User: The target is NADH dehydrogenase [ubiquinone] 1 alpha subcomplex subunit 8-A, from Streptophytina.

Target sequence: MASATVDPSGNPIPTSAVLMAASKHLAVKCRSENLAFIKCKKKDPNPEKCLDKGREVTHCVLNLLKSLHQTCPKELDAYAGCLYYYTNEFDLCRKEQEVFEKACSLSE

Starting nanobody, numbered sequentially along the chain: QVQLVESGGGLVQSGDSLRLSCTASGRDAFAGIMGWYRQAPGKRRELVADILLSGGAKYADSVKGRFTISRDNTKDTVYLQMNSLKPEDTAVYYCNAEKIIYNTNYWGKGTQVTVSS

All structures and outcomes here are model predictions, not experimental measurements.

The first mutant is I33→M in the binder's CDR1, where isoleucine rests against the target's G81, Y84 and Y85. Should it be considered a predicted downgrade?

Model: Yes, a large one, and the binder can no longer be placed reliably on the target. Compact, branched isoleucine may suit the space beside G81 better than a long, flexible methionine. The starting design remains the running best.

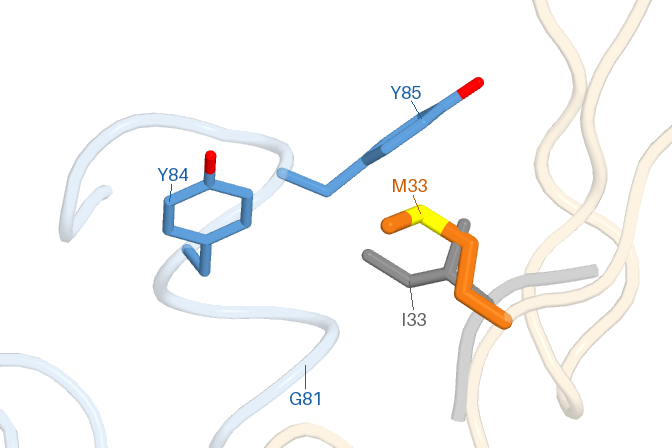
Binder edit I33→M beside target G81, Y84 and Y85, with the old side chain gray, the new one orange and the target's residues blue. In every panel, a dashed line is a polar contact in that particular model; the text follows the consensus of the predictions, so the two can differ.

User: Next are G32→K in CDR1 and L52→M in CDR2. The glycine backbone hydrogen-bonds to target D77, and the leucine contacts target C82, Y85 and Y86. Is this mutant predicted to retain less affinity than the running best?

Model: Yes, far less, so both edits are dropped. The modelled pose is too uncertain to read contacts from. Lysine might crowd the backbone's approach to D77, or methionine might fit the leucine's site poorly.

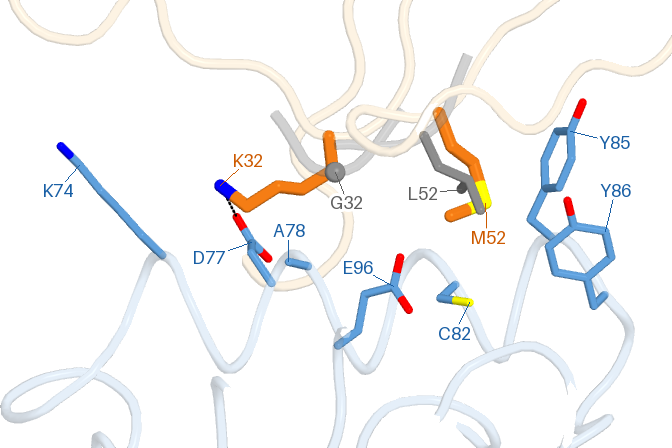
Binder edits G32→K and L52→M, with target residues including D77, C82, Y85 and Y86.

User: Binder F30, in CDR1, lies against target P73, K74 and D77. How is predicted binding affected by F30→S?

Model: Positively, and this mutant becomes the running best. Serine keeps only the contact with K74. The contacts don't explain the gain, but the phenylalanine ring is evidently dispensable.

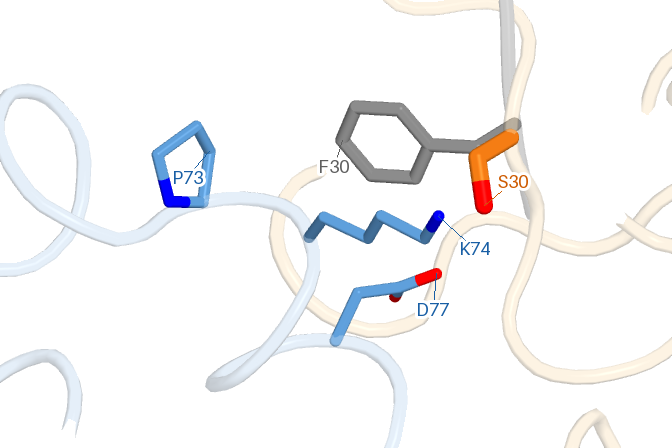
Binder edit F30→S near target P73, K74 and D77.

User: Its CDR1 neighbour A31 only grazes target D77. Is modelled complex formation favoured or disfavoured by A31→Y?

Model: Strongly disfavoured, so alanine stays. Tyrosine still only grazes D77. Binder I100 gains contact with D77 but loses target Y84, and binder I33 loses target G81. The bulky ring may unsettle the nearby loops while adding little itself.

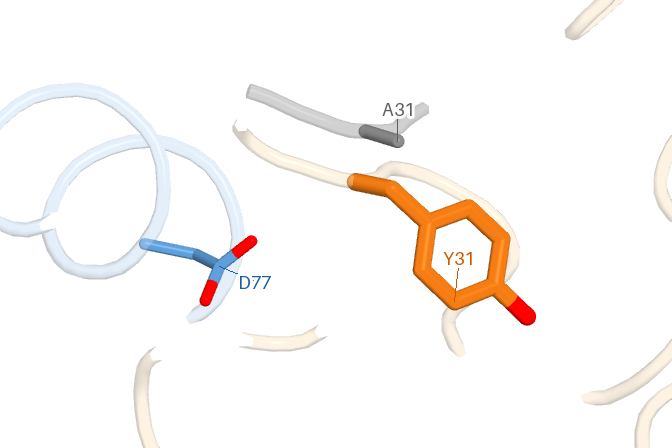
Binder edit A31→Y near target D77.

User: In CDR2, S54 hydrogen-bonds to target E96, and A57 brushes target Y85 and Y86. Do the predictions make S54→G with A57→T a downgrade?

Model: No, essentially a lateral move, and neither edit is kept. The glycine backbone bonds to target K95 instead, threonine remains marginal, and binder L53 picks up target K74. The new contacts may offset the lost E96 bond, or that bond may matter little.

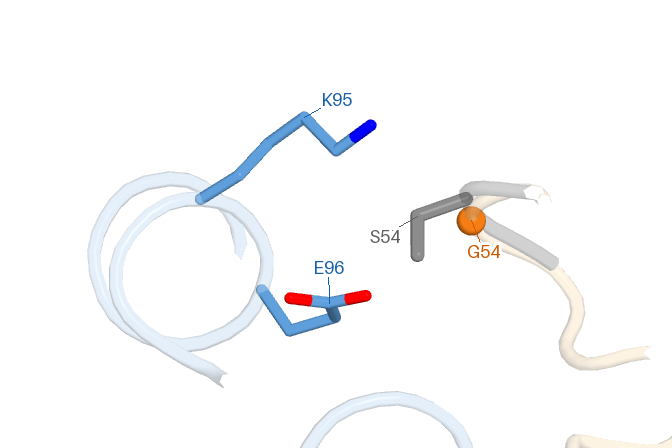
Binder edit S54→G near target K95 and E96.

User: Now I33→M is paired with Y102→R in CDR3. The isoleucine touches target G81, Y84 and Y85, and the tyrosine touches target H69. Does this mutant retain less predicted affinity?

Model: Yes, much less, with no dependable binding pose, so the running best stands. I33→M does the same alone and could account for the loss, which leaves arginine's own effect unknown.

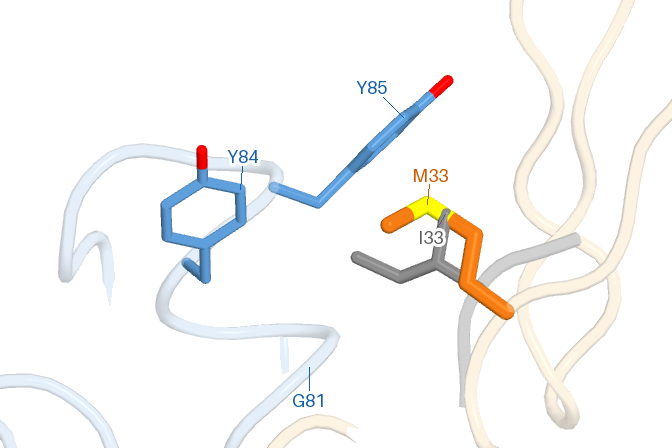
Binder edit I33→M with target G81, Y84 and Y85.

User: In CDR3, I101 nestles among target H69, P73, L76 and D77, and its backbone hydrogen-bonds to H69 and D77. What does I101→V do to computed binding?

Model: It weakens it sharply, so isoleucine stays. Valine keeps L76 and D77, including the backbone bond to D77, but loses P73 and all contact with H69. It is only a methylene smaller, which suggests this site needs isoleucine's full reach.

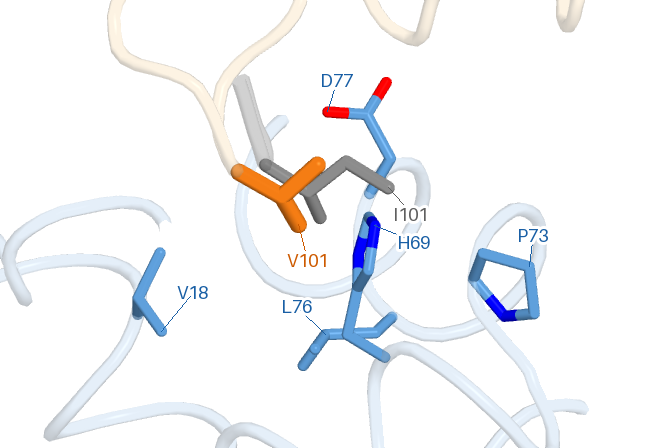
Binder edit I101→V among target V18, H69, P73, L76 and D77.

User: In CDR2, K58 contacts target Y85 and Y86, hydrogen-bonding to Y85 through both backbone and side chain. In CDR3, I100 covers target A80, G81 and Y84, with a backbone bond to D77. Is the complex predicted to be favoured or disfavoured by K58→L with I100→K?

Model: Heavily disfavoured, and both are discarded. Leucine loses Y86 and the side-chain bond to Y85's backbone. Lysine at 100 keeps the old contacts, while binder I33 loses Y84. The missing bond, a charge on a largely nonpolar patch, or both could be responsible.

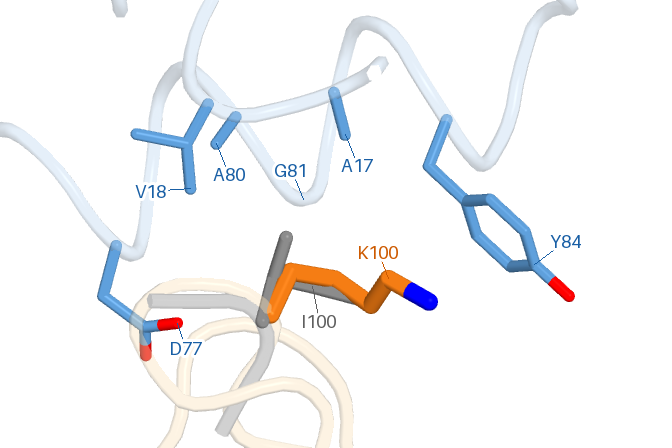
Binder edit I100→K, with target residues including D77, A80, G81 and Y84.

User: L53 in CDR2 touches target A78, while E98 in CDR3 just skims target D77 and Y84. Should L53→T with E98→R count as a predicted downgrade?

Model: No, an upgrade, and both edits enter the running best. Threonine keeps A78, and arginine lies against Y84 and hydrogen-bonds to it, though binder I33 loses that tyrosine. Removing a negative charge near D77 may also help, but neither edit is tested alone.

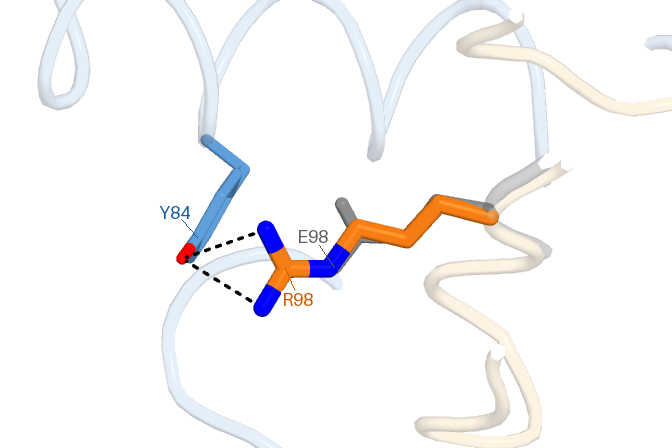
Binder edit E98→R beside target Y84.

User: Then come I51→F and A57→E in CDR2. Both old residues lightly brush target Y85, and A57 also skims Y86. Is this mutant expected to hold less affinity than the running best?

Model: Yes, far less, so neither carries forward. Both new residues stay marginal to Y85. Binder I33 regains target Y84 but loses G81, binder S30 loses target K74, and binder T53 loses target A78. Such scattered changes suggest the larger side chains shift how the binder sits.

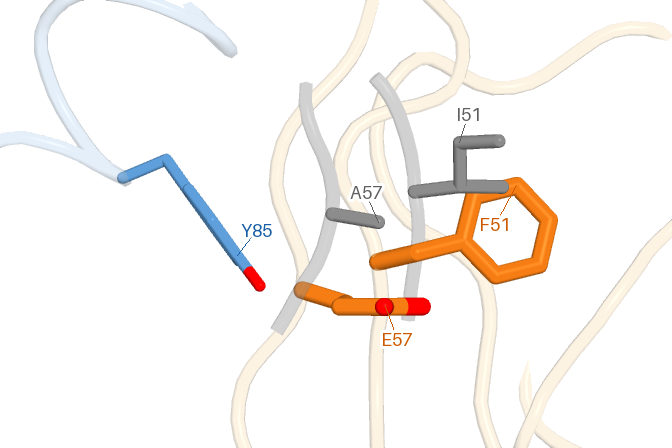
Binder edits I51→F and A57→E near target Y85.

User: Binder S30 now touches target K74, and binder T53 touches target A78. How is modelled binding affected by S30→W with T53→V?

Model: Positively, making this the running best. Tryptophan spans target P73, K74 and D77, and valine keeps A78. A broad ring could cover the proline and lysine well, and nonpolar valine should suit alanine. Still, phenylalanine reaches the same residues and fares worse than serine, so an aromatic ring alone is no explanation, and the credit can't be divided.

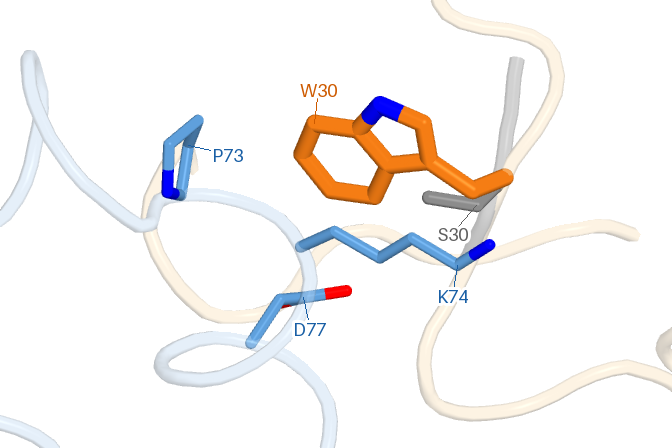
Binder edit S30→W with target P73, K74 and D77.

User: Binder S54 hydrogen-bonds to target E96, and binder K58 bonds to target Y85 and touches Y86. Do the predictions favour or disfavour the complex with S54→M and K58→R?

Model: Neither; it is about the same, and the running best is unchanged. Methionine trades the hydrogen bond for packing against target K95 and E96. Arginine loses Y86 but preserves the bonds to Y85, probably because, unlike leucine, its side chain can donate a hydrogen bond.

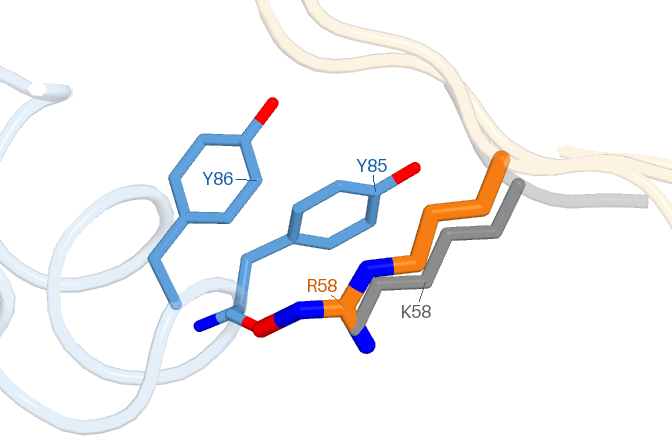
Binder edit K58→R beside target Y85 and Y86.

User: What about S54→T with R98→F? The binder's serine bonds to target E96, and its arginine bonds to and rests on target Y84. Is that a computed downgrade?

Model: No, a sideways step, and it isn't adopted. Threonine keeps the E96 bond, phenylalanine rests on Y84 without bonding, and binder I100 adds contact with target D77. The hydrogen bond from position 98 therefore looks replaceable, perhaps by ring packing.

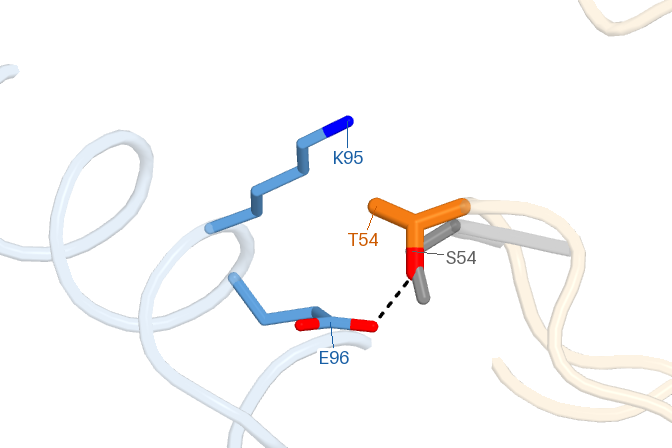
Binder edit S54→T near target K95 and E96.

User: Binder L52 sits against target C82, Y85 and Y86. Does L52→S retain less predicted affinity?

Model: Yes, much less, so leucine stays. Serine reaches only Y85, and binder K58 loses Y86 too. A small polar residue probably leaves this hydrophobic site underfilled. Methionine's earlier loss comes alongside G32→K, so whether another nonpolar residue would serve is unsettled.

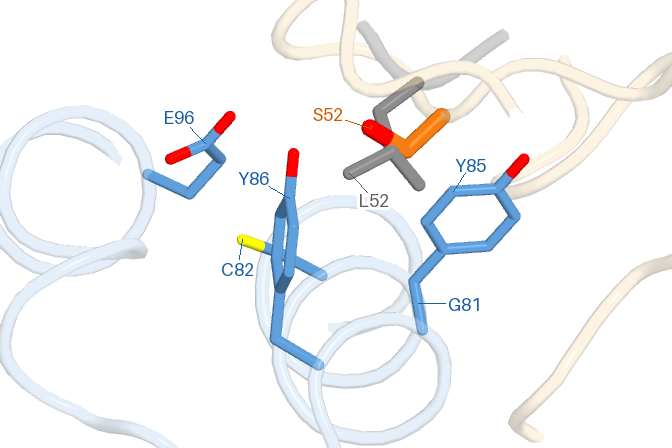
Binder edit L52→S, with target residues including C82, Y85 and Y86.

User: Binder I33 contacts target G81, Y84 and Y85. D50, in CDR2, lies against Y85 and hydrogen-bonds to it through backbone and side chain. How does predicted binding respond to I33→W with D50→L?

Model: Very negatively, and both are dropped. Tryptophan touches the tyrosines but loses G81. Leucine touches Y85 without bonding, and binder K58 loses Y86 and its side-chain bond to Y85. An oversized ring, the disrupted bonding around Y85, or both may be the cause.

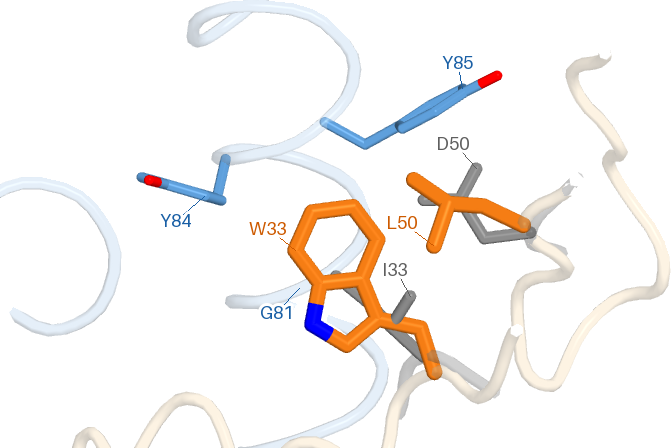
Binder edits I33→W and D50→L with target G81, Y84 and Y85.

User: Binder W30 covers target P73, K74 and D77, while binder D50 bonds to target Y85. Is modelled complex formation favoured or disfavoured by W30→D with D50→M?

Model: Strongly disfavoured, so the running best stands. Aspartate at 30 forms a salt bridge with K74 but gives up P73 and D77. Methionine touches Y85 without hydrogen bonds. Since position 30 tolerates small serine and both D50 replacements accompany large losses, the missing Y85 bonds are a plausible cause, though never isolated.

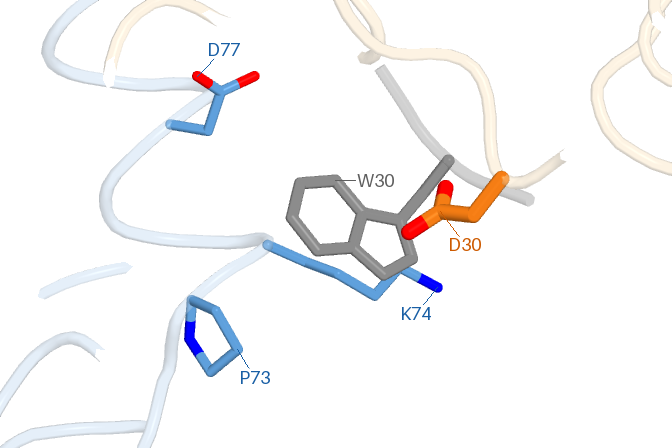
Binder edit W30→D near target P73, K74 and D77.

User: Which design is best overall?

Model: The one carrying F30→W, L53→V and E98→R relative to the start. It is predicted to bind far better than the starting nanobody, with a confidently modelled interface.

Its sequence: QVQLVESGGGLVQSGDSLRLSCTASGRDAWAGIMGWYRQAPGKRRELVADILVSGGAKYADSVKGRFTISRDNTKDTVYLQMNSLKPEDTAVYYCNARKIIYNTNYWGKGTQVTVSS

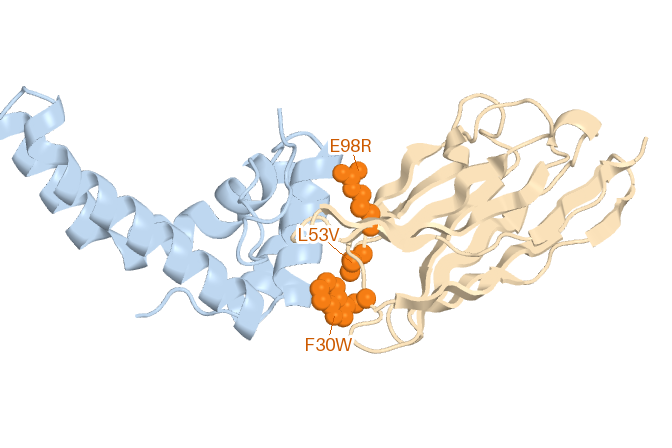
The whole final complex, with the target pale blue, the binder pale orange and side chains that differ from the start as orange spheres.

User: What does this target want from a binder?

Model: The predictions favour closely fitted, branched hydrophobic side chains along the target's helical stretch from H69 to Y86. Single edits support binder I33 against target G81, Y84 and Y85, binder L52 against target C82, Y85 and Y86, and binder I101 among target H69, P73, L76 and D77.

They also favour keeping hydrogen bonds, with less direct evidence. Target D77 bonds to the backbone of binder G32, I100 and I101. Target Y85 bonds to binder D50 and to lysine or arginine at 58.

There is more freedom elsewhere on the binder. Tryptophan at 30 and valine at 53 do best together, arginine or phenylalanine at 98 can rest on target Y84, and position 54 accepts varied side chains.

The predictions argue against shrinking binder L52 or I101, putting methionine at 33, or adding bulk at 31. Paired edits also caution against nonpolar replacements at 50 or 58, lysine at 32 or 100, and enlarging 51 and 57 together.